The target was the endoribonuclease YbeY from Alphaproteobacteria.

Target sequence: MIEIEVEDEAWRAIGAVEAVVERAAQAALGTVEGDIVVLLTDDAAVAEINGRFRDKDRPTNVLSFPAPDSARPHLGDLILASGVCAVEAAAQGKALADHLTHLTVHGVLHLLGRDHEDDAEAEAMEAEERTILAALGVADPYALEPD

Starting nanobody binder, numbered sequentially along the chain: QVQLVESGGGLVQAGGSLRLSCAASGRTISSYTMGWFRQAQGKEREFVATIGRSNDATYYTNSVKGRFTISRDDATNTVYLQMNSLKPEDTAIYYCAATERRGGIRLYRPEKYDYWGQGTQVTVSS

This is the structural model for those sequences.
């Protein structure tokens, strides 16, 4: 079950933003059963959550909070910052909806235990993301050159 | 329409323990994520702990981790906060709260909760 809460109206620039997130999250989950909460919020809220729970007080694009195994079927939480994400999408020349799709897939893979601490893990996670994003019709975010 | 009544507060010396209870009525708590908040004199209400519906996900503010335990008993319609190793800084009115939202880390914010108890005073003397 994917529960989505939109608390910054800037996210409404994406038509049917909840559907975009749900589709992305479900694609990344695949056949895995579990509950995820996605909070679509602003940069200040992300910075506060980051500071409160990670001892960091800078905004970032997405926070992933994996739940402990004892909390199953709850897999964890994703928290996304509207301002950071919009700036990134614009800088990369991509639609905000596509960037949100990518960050949601990325975040869910973290909740499932994927990591990118070393090069091998990063390459495997990126390959998984590319496969999922292709099925969603989203251009490869890791492409070296545009065509 | 859930109604919440806290009990179990009181005066305790530092290092002591208390167990707070939050008895719910009107609706079963099985449909609600439950939380404990506290408000010290002259301060804003702050998050203590939350426990998710159906999935029992728990989250705590850092200052109480390892000392406090939130639990729920859906059969008796009651939520508990076991408070061990109490410090004078834990002195506050403690409030029980409920929401139909699924449990998650965002529920550290009091505005995510729709129903509130009247509070119970906890005083920790040095």
């Amino acid at each position: 079950m994917i529960e989505i809460e939109v608390e910054d109206e800037a996210w409404r620039a994406i038509g049917a933003v909840e559907a975009v997130v749900e589709r992305a999250a479900q694609a990344a989950l695949g056949t895995v059963e579990g509950d995820i909460v996605v909070l679509l919020t602003d940069d200040a809220a992300v910075a506060e959550i980051n500071g409160r729970f990670r001892d960091k007080d800078r905004p970032t694009n997405v926070l992933s909070f994996p739940a402990p195994d004892s909390a199953r079927p709850h897999l964890g939480d994703l928290i996304l910052a509207s301002g950071v994400c919009a700036v990134e999408a614009a800088a990369q020349g991509k639609a905000l909806a596509d960037h949100l799709t990518h960050l949601t897939v990325h975040g869910v893979l973290h909740l499932l235990g994927r990591d990118h601490e070393d090069d091998a893990e990063a390459e495997a996670m990126e390959a998984e993301e590319r496969t999922i994003l292709a099925a969603l019709g989203v251009a490869d975010p890791y492409a070296l050159e545009p065509d | 329409q859930v109604q919440l009544v806290e009990s179990g507060g009181g005066l305790v010396q530092a290092g002591g323990s208390l167990r707070l209870s939050c008895a719910a009525s009107g609706r079963t708590i099985s449909s609600y994520t439950m939380g404990w908040f506290r408000q010290a004199q002259g301060k804003e209400r702050e998050f203590v702990a939350t426990i998710g519906r159906s999935n029992d996900a728990t989250y705590y503010t850092n200052s109480v981790k390892g000392r406090f335990t939130i639990s729920r008993d859906d059969a008796t319609n009651t939520v508990y906060l076991q408070m061990n190793s109490l410090k004078p800084e834990d002195t506050a009115i403690y409030y029980c709260a409920a929401t139909e939202r699924r449990g998650g880390i965002r529920l550290y914010r009091p505005e995510k909760y729709d129903y509130w108890g009247q509070g119970t005073q906890v005083t920790v003397s040095s």

Every structure and outcome here was computed, so all statements about binding are predictions rather than measurements.

## Isoleucine at 108

The first variant put isoleucine in place of Tyr108 in the binder's CDR3, and it ranked lower than the starting design. Tyrosine had hydrogen-bonded to Glu48 on a target helix while lying against Glu48, Ile49, Arg52 and Phe53. The shorter isoleucine, with no hydroxyl, kept only Arg52 and Phe53, which suggested that both reach and polarity mattered. The starting design remained the incumbent, the best so far.

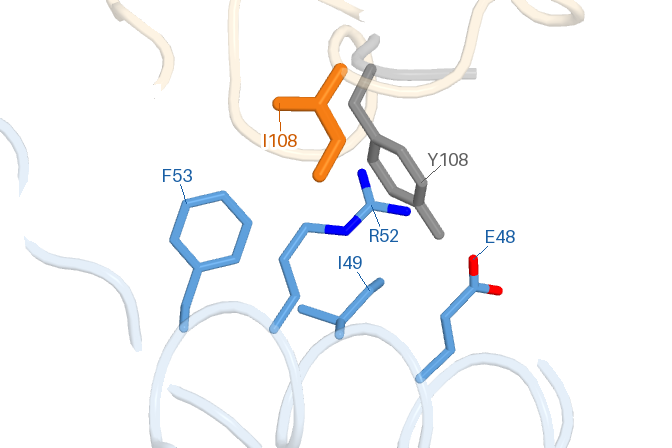
Isoleucine (orange) in place of Tyr108 (gray), with target residues Glu48, Ile49, Arg52 and Phe53 in blue. These views use one predicted model apiece and draw its polar contacts as dashes; only those that persist from model to model count as bonds in the text.

## Aspartate at 103

With aspartate in place of Gly103 in CDR3, the modelled interface deteriorated sharply. Glycine had only grazed the target's Val37 and His74. The new residue made a backbone hydrogen bond to His74, but the neighboring binder residue Arg102 lost its packing and backbone hydrogen bond with the target's Glu3. Disturbing that neighbor may have cost more than the new bond gained.

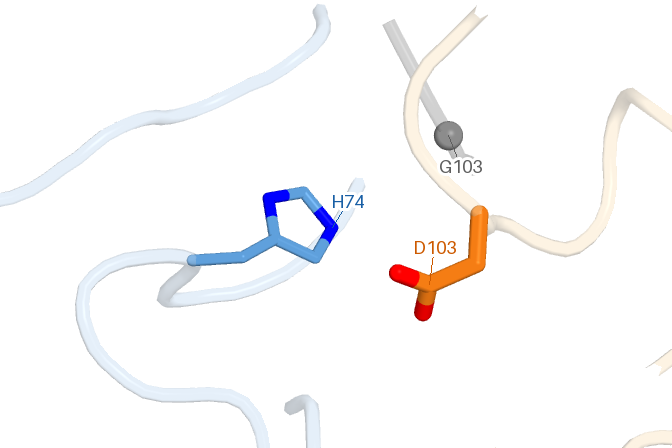
Aspartate in place of Gly103, beside the target's His74.

## Leucine at 59

Leucine in place of Tyr59 in CDR2 made the nanobody more likely to bind, by the model. Tyrosine's hydrogen bonds to the target's His74 and Asp77 gave way to leucine resting against its Phe53, and the binder's Ile105 gained contact with the target's Ile79. Burying nonpolar surface was probably worth more than polar bonds that compete with water. This variant became the incumbent.

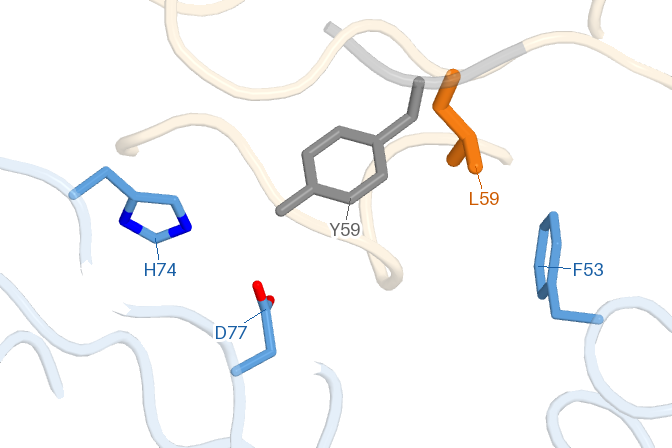
Leucine in place of Tyr59, with the target's Phe53, His74 and Asp77.

## Proline at 112

Proline in place of Lys112 in CDR3 ranked far below the incumbent. Lysine had lain against the target's Glu5 and formed salt bridges with Glu5 and Glu7, whereas the variant could not be placed on the target with confidence. Proline both removes the charge and constrains the backbone, and either could have been responsible.

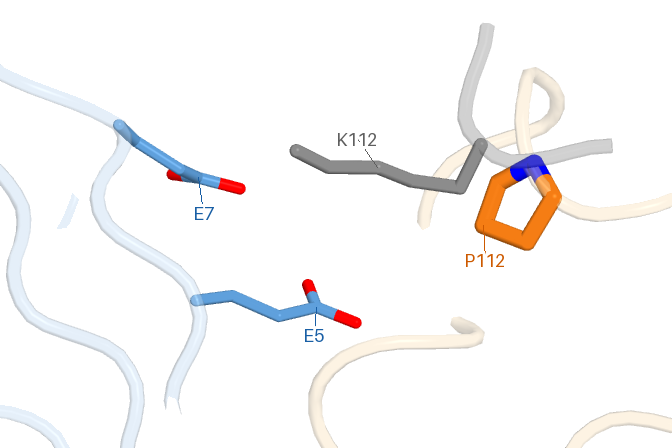
Proline in place of Lys112, with the target's Glu5 and Glu7.

## Asparagine at 109

The nanobody became much less likely to bind, by the model, with asparagine in place of Arg109 in CDR3. Arginine's salt bridge to Glu7, in a target loop, dwindled to a glancing contact, and the binder's Arg102 lost its backbone hydrogen bond to the target's Glu3. Asparagine was presumably too short and lacked the charge to hold this acidic patch.

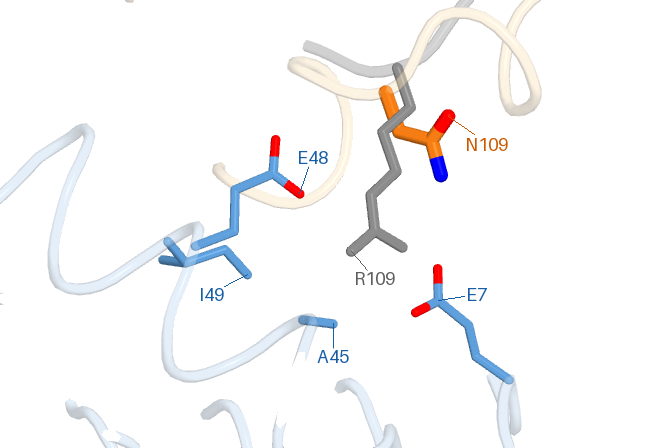
Asparagine in place of Arg109, with the target's Glu7, Ala45, Glu48 and Ile49.

## Serine at 104

Serine in place of Gly104 in CDR3 left the ranking essentially unchanged. Glycine had just brushed the target's Asp77. Serine settled against the target's Val37, while the binder's Arg106 stopped packing against the target's Glu5. A small side chain seemed to fit without net benefit, and the incumbent kept its glycine.

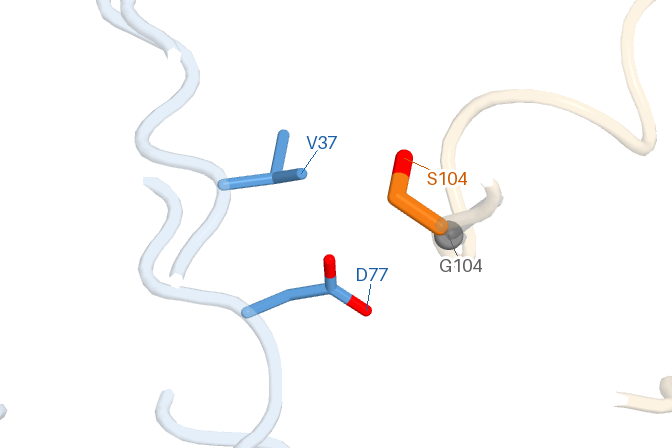
Serine in place of Gly104, with the target's Val37 and Asp77.

## Arginine at 104

When arginine stood in place of Gly104, the variant ranked far lower. Glycine had sat near the target's Asp77, an apparently inviting partner for a positive charge, yet the model found no reliable binding arrangement. Given that serine was tolerated, the likeliest reading was that arginine was too large for the space.

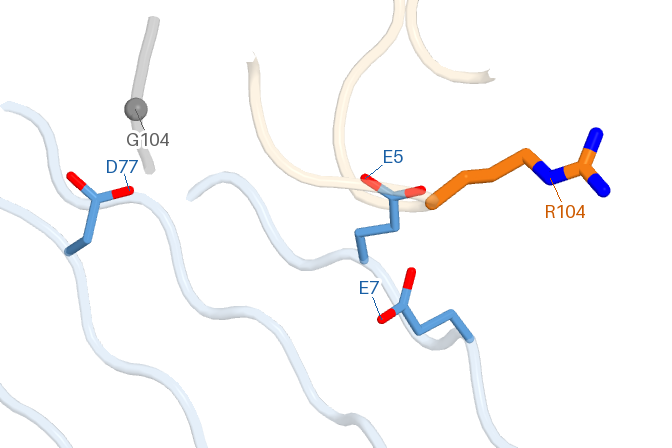
Arginine in place of Gly104, with the variant laid onto the earlier design's pose near the target's Glu5, Glu7 and Asp77.

## Leucine at 102

The modelled interface improved with leucine in place of Arg102 in CDR3. Arginine had packed against Met1, Glu3 and Asp35 on the target's strands, with a backbone hydrogen bond to Glu3 and a salt bridge to Asp35. Leucine gave up the salt bridge, kept the rest and also reached the target's Val37. Despite the acidic surroundings, nonpolar fit apparently mattered more here than charge. This variant took over as the incumbent, carrying Leu59 and Leu102.

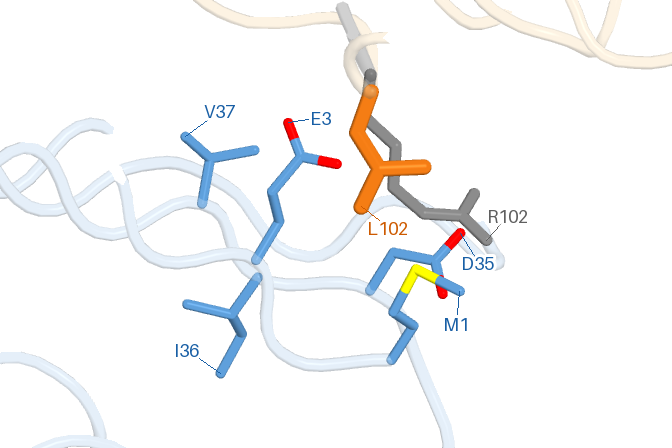
Leucine in place of Arg102, with the target's Met1, Glu3, Asp35, Ile36 and Val37.

## Glycine at 56

Glycine in place of Asp56 in CDR2 ranked about level with the incumbent. Aspartate had rested against the target's Ser70, while glycine made only a faint contact with its Ala71. The Ser70 contact therefore seemed to contribute little, and the edit was not carried forward.

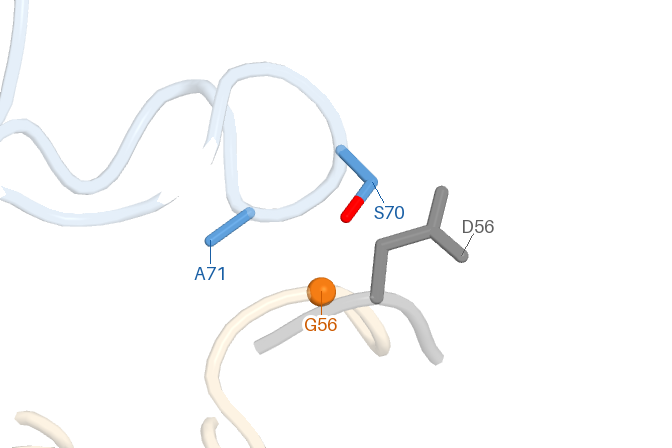
Glycine in place of Asp56, with the target's Ser70 and Ala71.

## Asparagine at 109 in a new background

Asparagine in place of Arg109, now alongside Leu102, ranked far lower. The incumbent's arginine still formed its salt bridge with the target's Glu7, and without it the model could not settle on a trustworthy complex. A large loss in both backgrounds strengthened the case that this charge pair helped anchor the loop.

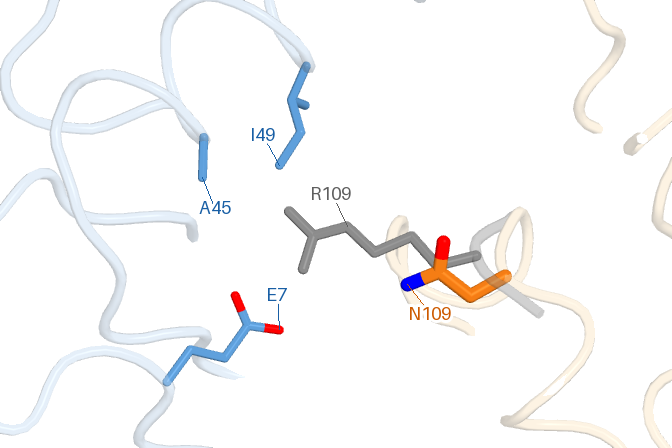
Asparagine in place of Arg109, with the target's Glu7, Ala45 and Ile49.

## Asparagine at 101

Asparagine in place of Arg101 in CDR3 caused a steep deterioration in the modelled interface. Arginine had formed a salt bridge with the target's Glu5, but asparagine merely skimmed its Glu3. The binder's Arg106 also lost contact with the target's Leu39. Unlike its neighbor at 102, this position appeared to need a long, positive side chain.

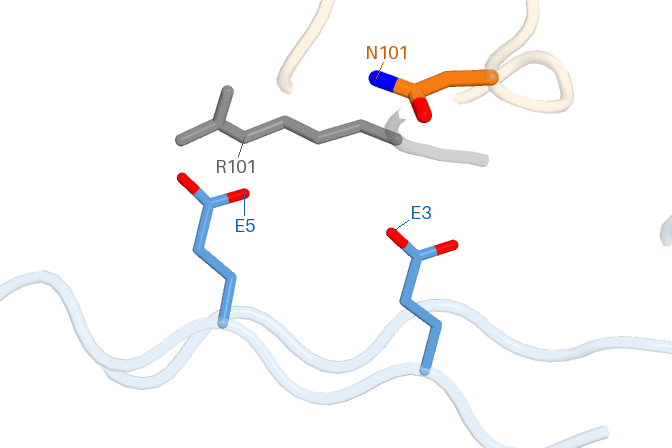
Asparagine in place of Arg101, with the target's Glu3 and Glu5.

## Arginine at 108

With arginine in place of Tyr108, binding was much less likely, by the model. Tyrosine's hydrogen bond to the target's Glu48 became a salt bridge, and packing against Ile49 and Phe53 survived, but the contact with the target's Arg52 disappeared. A flexible, charged chain probably substituted poorly for a flat ring, particularly so close to another arginine.

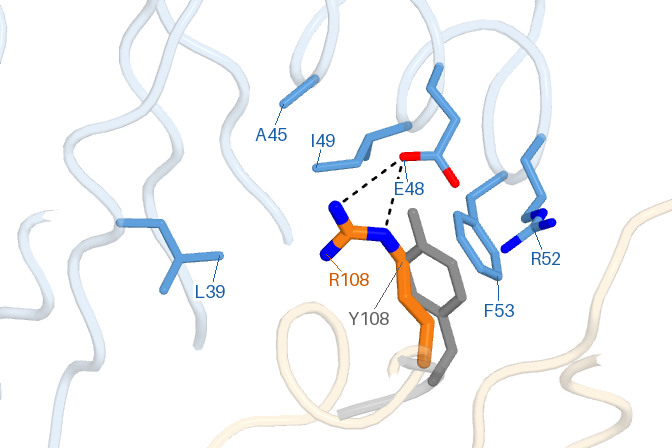
Arginine in place of Tyr108, with the target's Leu39, Ala45, Glu48, Ile49, Arg52 and Phe53.

## Aspartate at 108

A variant with aspartate in place of Tyr108 fell far down the ranking. Tyrosine had spanned the target's Glu48, Ile49, Arg52 and Phe53, whereas this variant yielded no dependable pose. Aspartate offers little nonpolar surface, and its negative charge may also have been repelled by Glu48.

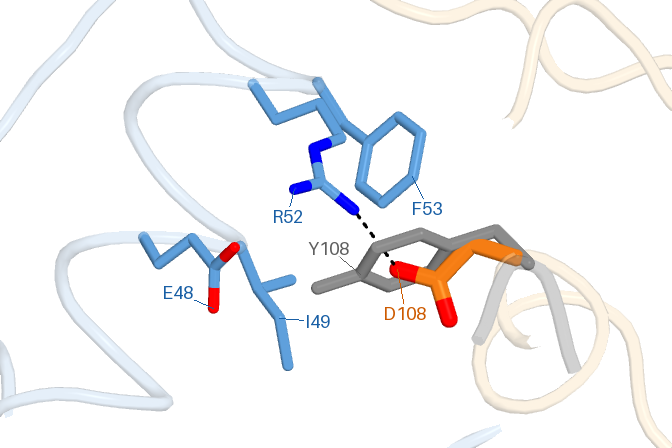
Aspartate in place of Tyr108, with the target's Glu48, Ile49, Arg52 and Phe53.

## Proline at 105

The modelled interface held roughly steady with proline in place of Ile105 in CDR3. Isoleucine had packed against the target's Phe53, Phe65 and Asp77 and made a backbone hydrogen bond to Asp77. Proline, which has no backbone NH, lost that bond but kept the packing and also lay against the target's Ile49 and Ile79. The nonpolar contacts may have offset the missing bond, although CDR2 contacts shifted too. The incumbent retained Ile105.

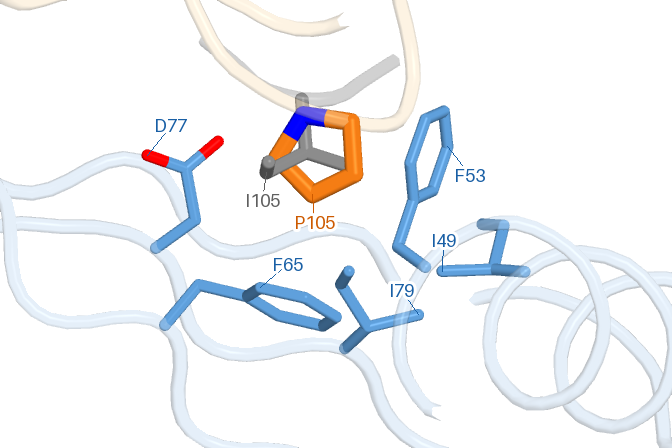
Proline in place of Ile105, with the target's Ile49, Phe53, Phe65, Asp77 and Ile79.

## Methionine at 108

Methionine in place of Tyr108 made the modelled interface deteriorate markedly. Of tyrosine's partners on the target helix, only Phe53 remained, and the hydrogen bond to Glu48 was gone. The binder's Leu59 also came away from Phe53. A long hydrophobic chain was apparently not enough, and tyrosine may have been supporting the contacts around it.

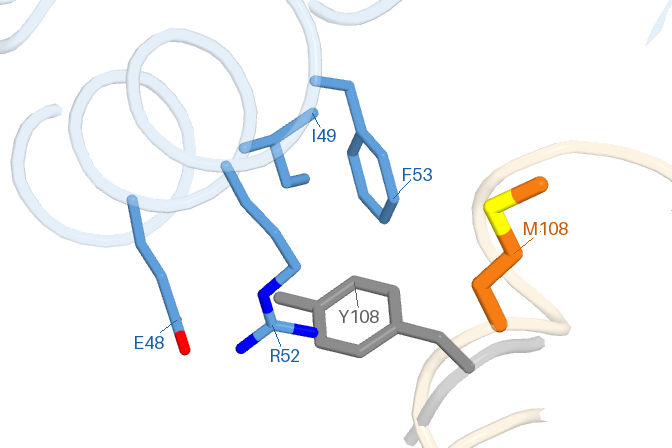
Methionine in place of Tyr108, with the target's Glu48, Ile49, Arg52 and Phe53.

## Glutamine at 103

Glutamine in place of Gly103 ranked much lower than the incumbent. Where glycine had hardly touched the target, glutamine hydrogen-bonded to its Asp35 and lay against its His74, and new contacts appeared elsewhere. However, the binder's Arg101 lost its salt bridge to the target's Glu5, and Leu102 lost both its packing on Met1 and its backbone bond to Glu3. As with aspartate, a new polar bond seemed to come at the expense of the neighboring anchors.

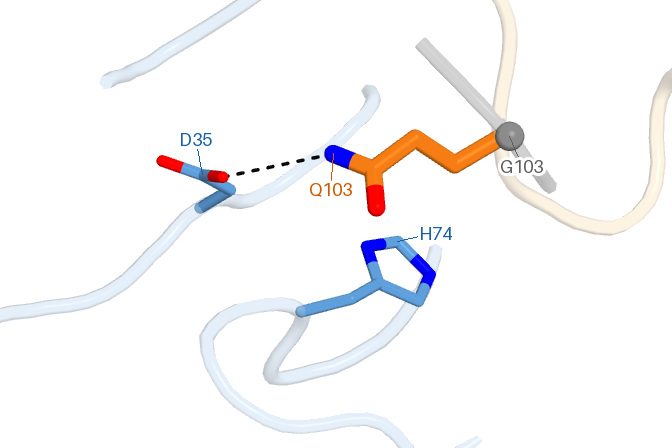
Glutamine in place of Gly103, with the target's Asp35 and His74.

## Isoleucine at 108 in a new background

Isoleucine in place of Tyr108, this time with Leu59 and Leu102 present, left the nanobody far less likely to bind, by the model. It again touched the target's Arg52 and Phe53 but missed Glu48 and Ile49. The binder's Ile105 and Arg106 also lost packing against the target's Asp77 and Leu39, respectively. No replacement had matched tyrosine, probably because none combined its ring and hydroxyl.

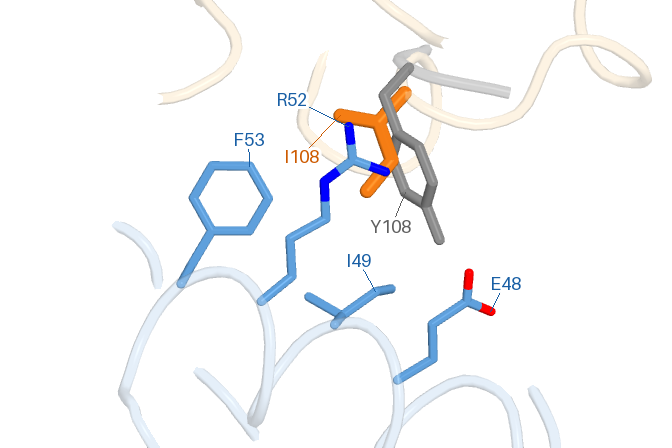
Isoleucine in place of Tyr108, with the target's Glu48, Ile49, Arg52 and Phe53.

## Phenylalanine at 103

Phenylalanine in place of Gly103 ranked higher than the incumbent. Glycine had only skirted the target's Val37, His74 and Asp77, while the new ring packed against His74 with no contacts lost elsewhere. Size was therefore unlikely to explain the aspartate and glutamine results. An aromatic ring could apparently lie against the histidine without pulling its neighbors off the target's strand. This edit was kept.

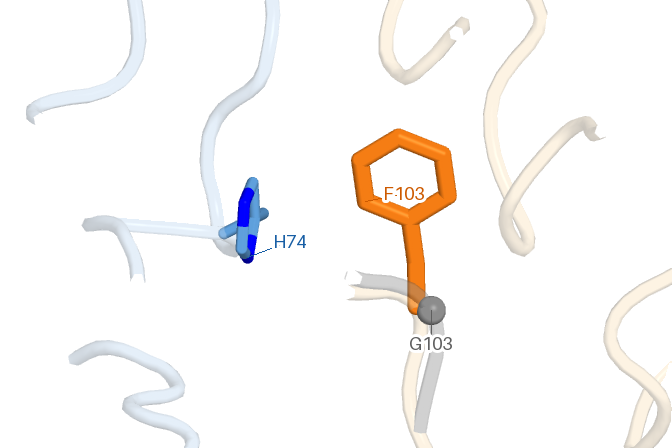
Phenylalanine in place of Gly103, beside the target's His74.

## What the target wants

The best design carried leucine in place of Tyr59, leucine in place of Arg102 and phenylalanine in place of Gly103. It ranked far higher than the starting design, and its interface was predicted with confidence.

Final sequence: QVQLVESGGGLVQAGGSLRLSCAASGRTISSYTMGWFRQAQGKEREFVATIGRSNDATLYTNSVKGRFTISRDDATNTVYLQMNSLKPEDTAIYYCAATERLFGIRLYRPEKYDYWGQGTQVTVSS

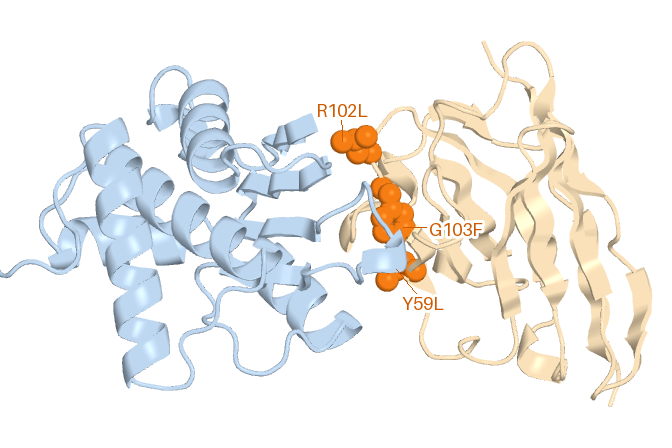
The final complex, with the target in pale blue, the binder in pale orange and the side chains that differ from the start as orange spheres.

The predictions favored an interface carried mainly by CDR3, with long, positive side chains facing the target's Glu3, Glu5 and Glu7. The binder's Arg101, Arg109 and Lys112 were each costly to replace, and Arg106 formed salt bridges there too, though it was never edited. On the target's helix, they favored the binder's Tyr108, bonding to Glu48 while covering Ile49, Arg52 and Phe53.

Elsewhere the model preferred nonpolar side chains on the binder: leucine at 59 against the target's Phe53, leucine at 102 against Met1 and Val37, phenylalanine at 103 against His74, and isoleucine or proline at 105 against Phe53, Phe65 and Ile79. Binder position 104 accepted glycine or serine, and 56 accepted aspartate or glycine.

The predictions argued against removing the positive charges at 101, 109 or 112, replacing Tyr108, crowding 104, or putting aspartate or glutamine at 103, where a new hydrogen bond came with the loss of the adjacent backbone bond to the target's Glu3.